The starting design is a nanobody (VHH) of 112 residues, and the predictions find no settled way for it to sit on its target, an excisionase from a Clostridium transposon.

Target sequence: MEKILEEILYVLQELKNSNLQTQKQEKLTYTLDECAAVSGIGKNTLLEETYKVNSTFPYFKVGRKIQVNRDMFEQWLKDMSENHTELRGDKLKCAR

Starting nanobody: EVQLVESGGGLVQAGGSLRLSCVASGIDLEDNDIAWYRQPPGNERDWVATIYDDEPFYADSVKGRFTVSRDNAKNTLYLQMNSLEPEDTATYYCWDWVDDIWGQGTLVTVSS

This is the structural model for those sequences.
């Protein structure tokens, strides 16, 4: 009897944990691979933007890893569209 | 103190090859990402190639002609430049983007 109750409690706890896992997790930051996946911009292009001296790409560093704030990445994409920015050019020549 | 010293530059004919070296001290290249840049005469510095997360990445203008590699035992980053064109004429730098440290540069001149 007591063993059955312990098993029920364990299963209920696992169900609770599973429900928490099925809640939508919003990632606040992306890796470069994740940025490429959600944007359709190639990883090589995003990395080139990271290494530009005058980069506006909203990366930050965690040790050796590049991380990108999600909300700033979305805003960066909007800015690119608004400014008709050409990625991978020698110099950015924006036309509005 | 972190220091980056480039070498291997010189004068080469179009179609030729050069290998550049960037020797690092004060940091381990295995633990830090170092990039190659170049500055053509009268122009801004442009990114050339990087090893990031143990993978090589290249600017479109050099892809297929240049190869970046790293020797961790010698703490040295290499840039093998093949099929050189006059447009590749520049001072070549390595850059520690983590610490924002530049080397002194090595001049490459490609004559036609």
């Amino acid at each position: 009897m007591e063993k059955i109750l312990e098993e029920i409690l364990y299963v209920l706890q696992e169900l609770k944990n599973s429900n928490l896992q099925t809640q939508k997790q919003e990632k606040l930051t992306y890796t470069l691979d994740e940025c490429a996946a959600v944007s359709g911009i190639g990883k090589n292009t995003l990395l080139e933007e990271t290494y530009k001296v005058n980069s506006t790409f909203p990366y930050f560093k965690v040790g050796r890893k590049i991380q990108v704030n999600r909300d700033m990445f979305e805003q960066w994409l909007k800015d690119m569209s608004e400014n008709h920015t050409e990625l991978r050019g020698d110099k950015l020549k924006c036309a509005r | 103190e972190v220091q980056l010293v480039e070498s291997g530059g010189g004068l080469v004919q179009a179609g030729g090859s050069l290998r550049l070296s960037c020797v690092a001290s004060g940091i381990d290249l295995e633990d830090n990402d170092i990039a190659w840049y170049r500055q053509p005469p009268g122009n801004e510095r442009d990114w050339v190639a990087t090893i990031y997360d143990d993978e090589p990445f290249y600017a479109d203008s050099v892809k297929g002609r240049f190869t970046v590699s790293r020797d961790n035992a010698k703490n040295t980053l290499y840039l093998q430049m093949n099929s050189l064109e006059p447009e590749d004429t520049a001072t070549y730098y390595c850059w520690d983007w983590v610490d924002d440290i530049w080397g002194q540069g090595t001049l490459v001149t490609v004559s036609s």

All structures and outcomes here are computed, and no experiment has checked whether a mutation moves binding up or down. Residues are numbered sequentially along each chain, without an antibody numbering scheme. Mutations are always in the binder, and each variant is compared with the parent, the best design up to that point.

D31F replaces an acidic CDR1 residue, which has no assignable partner, with an aromatic one. The variant performs about as well as the parent in silico. Its position on the target is still uncertain, and the mutation is not kept.

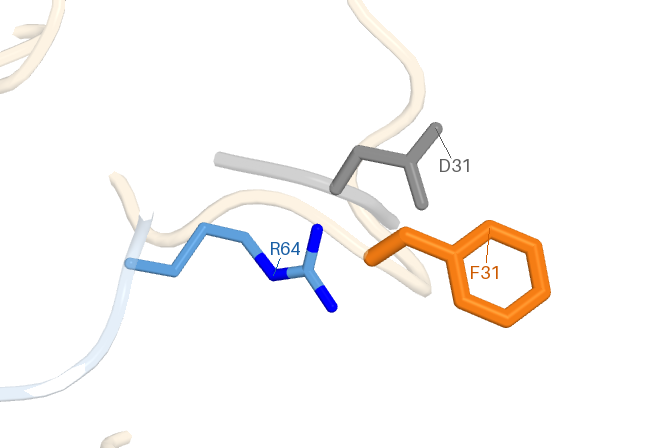
D31F near target R64, with the old side chain in gray, the new one in orange and target residues in blue. The close-ups each come from a single predicted structure, whose polar contacts are dashed; only those that persist from model to model count as bonds in the text.

E30Q removes the charge next door while keeping the side chain's length. What E30 touches is likewise unknown. Predicted binding is essentially unchanged and the pose stays unresolved, so the parent stands.

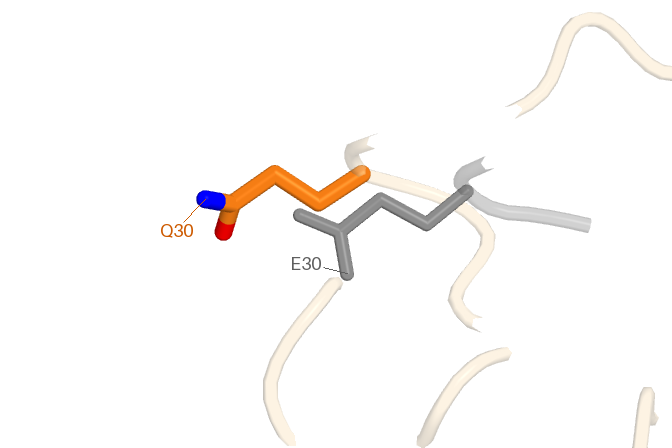
E30Q, with no target residue close enough to be drawn.

T50I trades a hydroxyl for more hydrocarbon in CDR2, where the threonine has no established contacts. It is predicted to weaken binding. No reliable pose emerges to explain why, and the mutation is dropped.

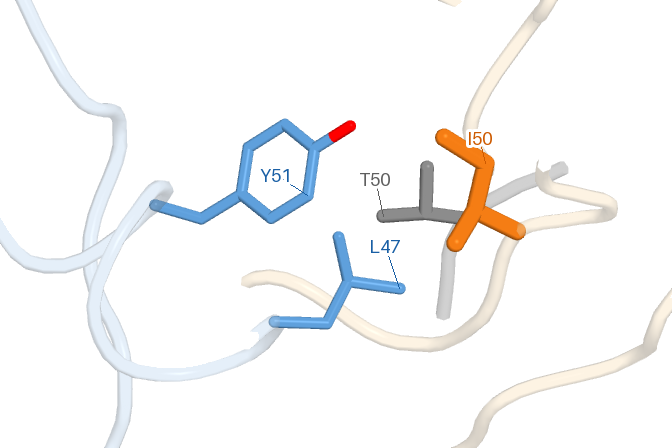
T50I with target L47 and Y51.

T50M puts a longer, flexible side chain in place of the same threonine. The result is a predicted loss, again without a dependable pose. A branched and an unbranched replacement have now both done worse, which suggests that this position prefers something small or polar.

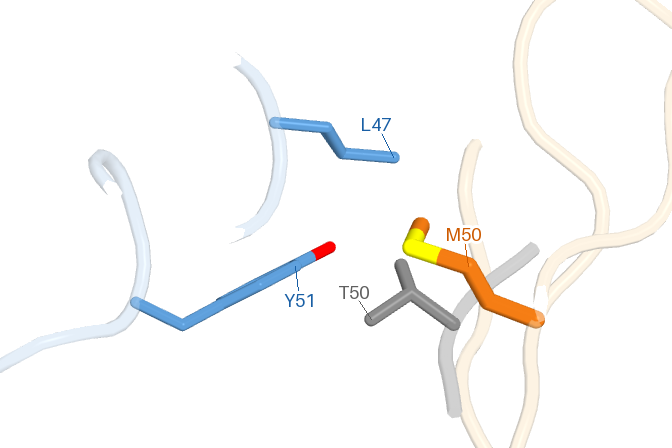
T50M with target L47 and Y51.

T50L, Y52F and Y58P together remove hydroxyl-bearing residues from CDR2, none with a known partner. This variant underperforms in silico and has no clear placement. Proline restricts the backbone and removes its amide hydrogen, but the loss cannot be assigned to any one mutation.

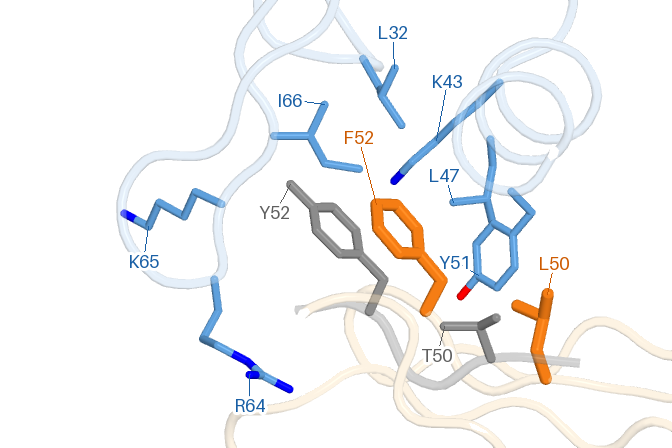
Y52F and T50L with target residues including K43, L47, Y51 and I66.

D31S exchanges the CDR1 aspartate, still without a defined contact, for a small neutral residue. There is no appreciable predicted change. S31 just grazes target R64, and the parent is retained. Since phenylalanine and serine fare alike, this side chain seems to matter little in the starting design.

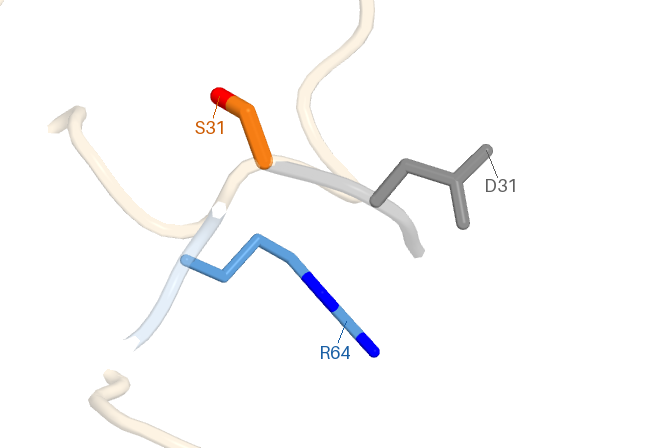
D31S beside target R64.

F57S removes an aromatic ring from CDR2, at a position whose contacts are undetermined. Binding is predicted to weaken. Serine offers much less nonpolar surface, a plausible cost, although the pose is too uncertain to show it. F57 stays.

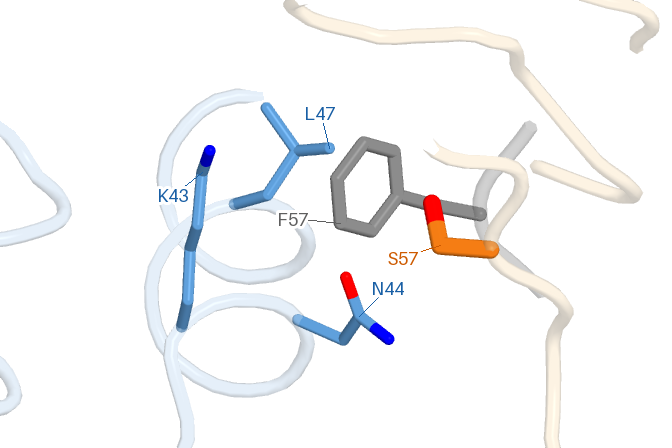
F57S with target K43, N44 and L47.

Y52M, F57H and A59K replace two CDR2 rings and add a positive charge, all at positions without assigned partners. The combination gives a predicted loss and is set aside. It finds no settled pose, and the three effects cannot be separated.

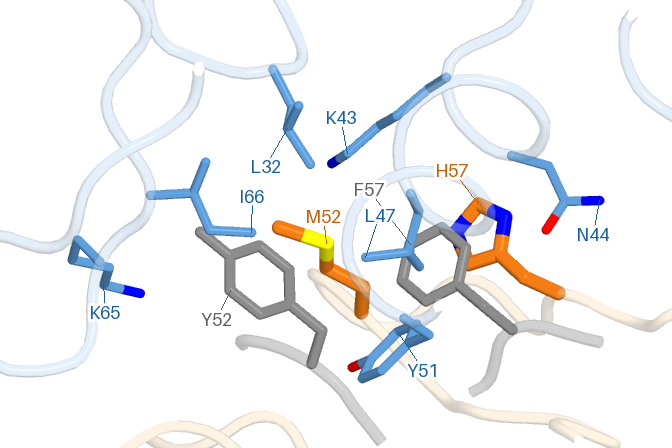
Y52M and F57H with target residues including K43, N44, L47 and I66.

E55Y and F57Y introduce tyrosines into CDR2, while W97V shrinks a large CDR3 residue. None of the original residues has a reliable contact. The variant underperforms the parent in silico, and its unresolved placement offers no clue to which mutation is responsible.

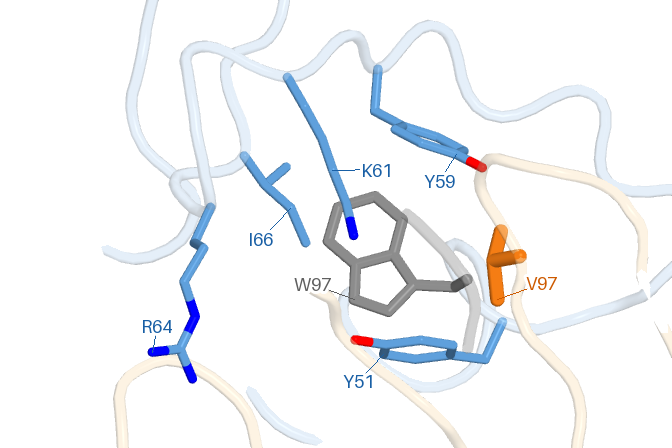
W97V with target Y51, Y59, K61, R64 and I66.

Y52V changes the CDR2 tyrosine, whose partners are unknown, to a short branched residue. A loss is predicted. The pose remains doubtful, so we can only suspect that the ring, its hydroxyl or both are useful. The parent keeps Y52.

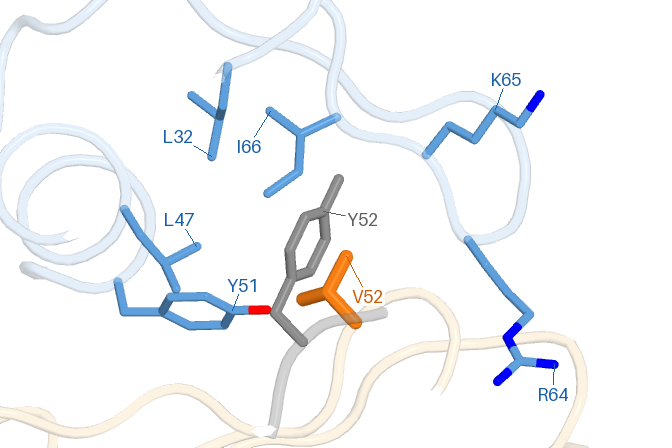
Y52V with target residues including L47, Y51 and I66.

F57W enlarges the ring at position 57, where phenylalanine has no established partner. This is predicted to weaken binding, with no trustworthy contacts to explain it. As serine also does worse, the position may need a ring of about phenylalanine's size.

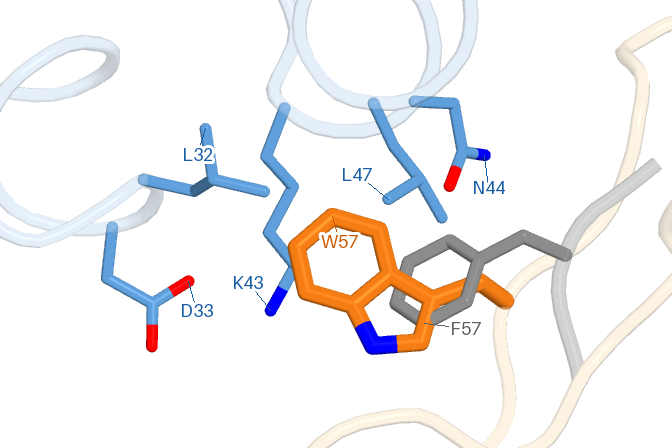
F57W with target L32, D33, K43, N44 and L47.

Y52Q offers a flexible amide in place of the still unplaced tyrosine. It underperforms in silico and leaves the pose uncertain. Being able to form hydrogen bonds is apparently not enough to substitute for tyrosine here.

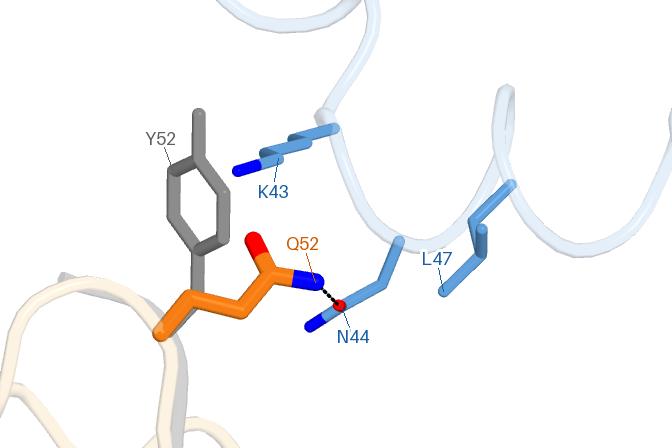
Y52Q with target K43, N44 and L47, the old binder laid onto the new pose.

Y52I puts a purely hydrophobic side chain in place of that same tyrosine. The outcome is a predicted loss, with no firm placement. Hydrophobic bulk alone does not seem to suffice either, and the starting design remains the parent.

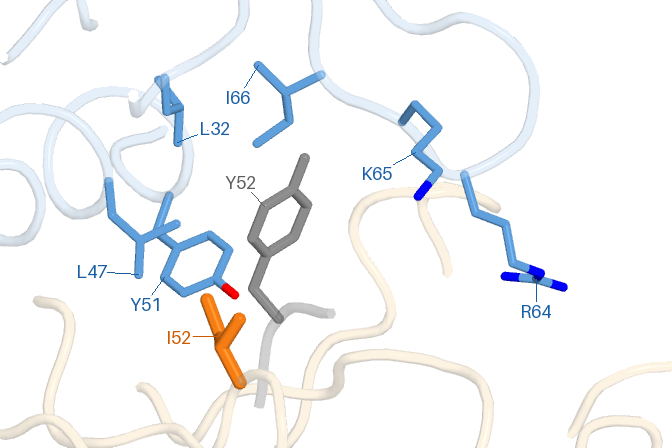
Y52I with target residues including L47, Y51 and I66.

W97F reduces the double ring in CDR3, which has no assignable contacts, to a single ring. The variant outperforms the parent in silico and takes its place. It also has a defined pose. F97 lies against target Y51, Y59, K61, R64 and I66, and its backbone forms a hydrogen bond with target K61. Lysine and arginine have long hydrocarbon stems, so together with the tyrosines and isoleucine they can make a good seat for a ring. Phenylalanine probably fits this seat better than the bulkier tryptophan.

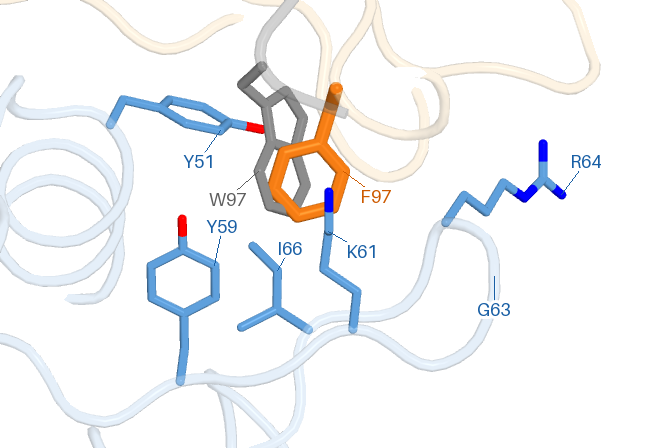
W97F with target Y51, Y59, K61, G63, R64 and I66.

D33N neutralizes a CDR1 aspartate that only brushes target R64. It is predicted to strengthen binding and is carried forward. Binder N33 makes a hydrogen bond to the backbone of target R64, while the backbone of binder D31 loses its bond to that arginine. Giving up an acid near an arginine may look unpromising, but asparagine can donate a hydrogen bond to a backbone carbonyl, which a charged aspartate side chain cannot. That ability may explain the gain.

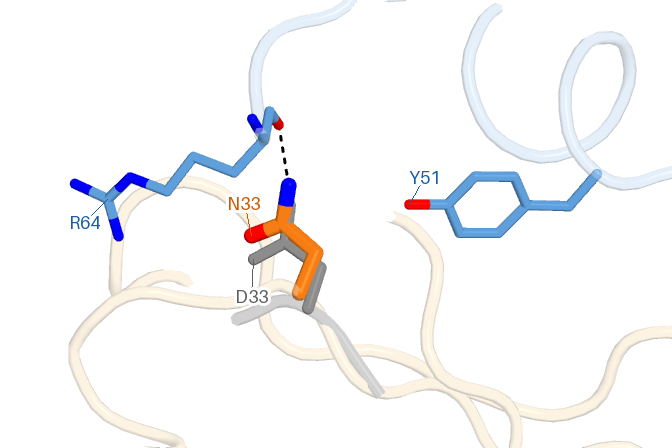
D33N with target Y51 and R64.

Y52W enlarges a residue whose role is now visible: the tyrosine rests against target K43, L47 and I66 and hydrogen-bonds to the I66 backbone. The variant shows a predicted loss. W52 keeps target L47 and I66 and reaches Y51 and K65, but gives up K43 and the hydrogen bond. Elsewhere, binder T50 gains a hydrogen bond to target Y51, F97 registers contact with target Y59, and binder D60 is no longer close to the like charge of target E48. These changes evidently do not compensate. Every replacement tried at position 52 lacks a hydroxyl at the tip of a ring, so that pairing is probably what the site favors. Y52 is retained.

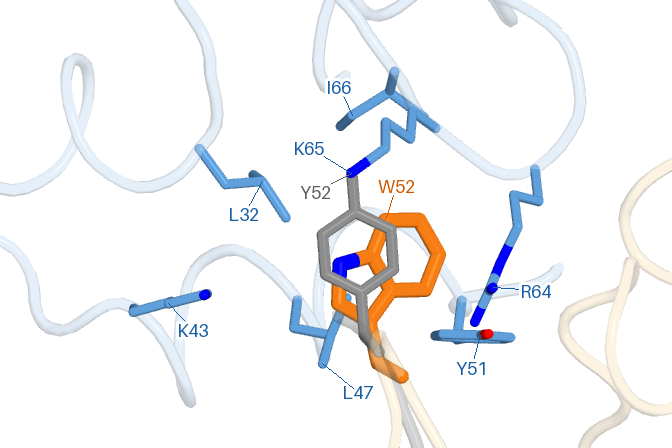
Y52W with target residues including K43, L47, Y51, K65 and I66.

D28T and N32S in CDR1 come together with D53E in CDR2. In the parent, binder D28 has no lasting contact, N32 lightly touches target R64, and D53 forms a salt bridge with target K65. The variant outperforms the parent in silico, and all three mutations are kept. T28 and S32 behave much as their predecessors did. The longer E53 pairs with target K43, though it also comes near the negative charge of target D33, and binder Y52 loses its contact with K43. The new salt bridge could contribute, but no variant isolates it.

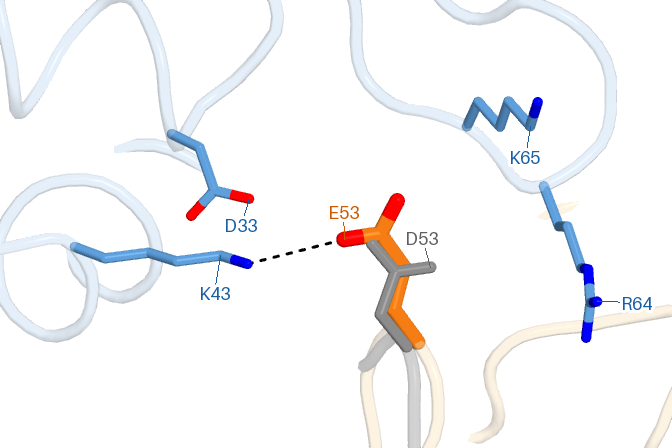
D53E with target D33, K43, R64 and K65.

A59I enlarges a CDR2 alanine that makes only glancing contact with target E48. A gain is predicted, and this variant becomes the parent. I59 presses against target E48, and binder Y52 regains target K43. Binder D60 is relieved of a close like-charge approach to E48, but loses its packing against target R88, as binder W95 does against target Y51. Isoleucine probably fills space along the glutamate's hydrocarbon stem, although the surrounding shifts may also matter.

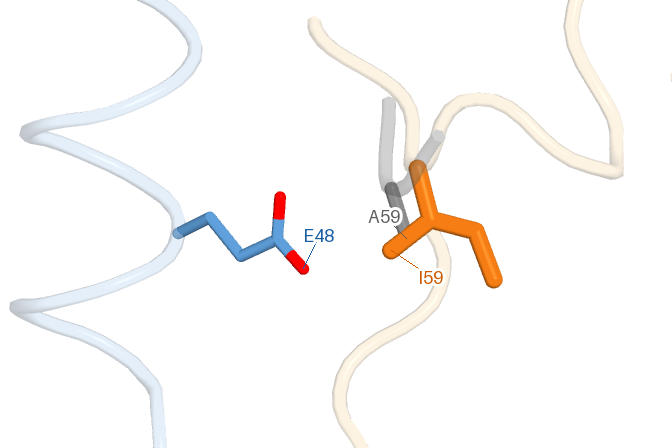
A59I beside target E48.

That variant is the best design overall. It carries D28T, N32S, D33N, D53E, A59I and W97F and far outperforms the starting nanobody in silico, though its predicted interface warrants only moderate confidence.

Final nanobody: EVQLVESGGGLVQAGGSLRLSCVASGITLEDSNIAWYRQPPGNERDWVATIYEDEPFYIDSVKGRFTVSRDNAKNTLYLQMNSLEPEDTATYYCWDFVDDIWGQGTLVTVSS

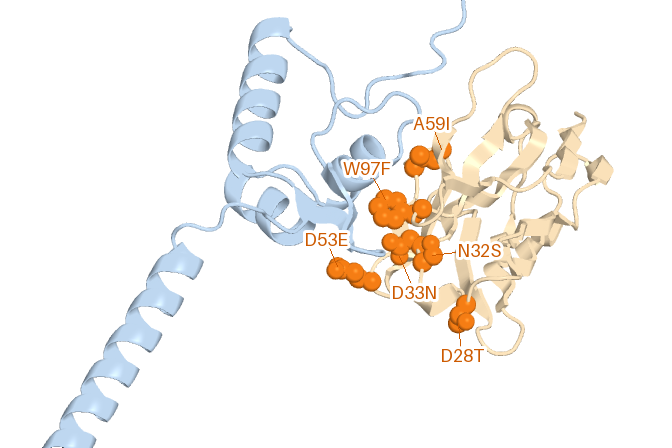
The final complex, with the target in pale blue, the binder in pale orange and the side chains that differ from the start as orange spheres.

On this target, the predictions favor well-fitted aromatic rings supported by hydrogen bonds to the backbone. Binder position 97 favors phenylalanine over tryptophan, seated among target Y51, Y59, K61, R64 and I66. Position 52 favors tyrosine, which covers target K43, L47 and I66 and bonds to the I66 backbone. Position 57 favors phenylalanine against the helical residues K43, N44 and L47 of the target. Target Y51 is a hub, also contacted by binder A35, Y37, W47 and T50, with Y37 bonding to its backbone.

Around this core, the predictions favor a neutral amide at binder position 33 for the backbone of target R64, and isoleucine over alanine at position 59 against target E48. Binder E30 and Y58 use their own backbones to bond with target R64 and N44, respectively. Acids meet the target's basic residues: in the final model, binder E53 bridges to K43 and K65, and binder D60 to R88, though neither acid was tested alone. Like charges remain between binder E53 and target D33, and between binder K63 and target R88, at an unknown cost.

The changes to avoid, by these predictions, are larger hydrophobic residues at binder position 50, replacement of Y52, and a much smaller or larger side chain at position 57. Most of that evidence comes from variants with uncertain poses, so the preferences are better supported than the structural reasons for them.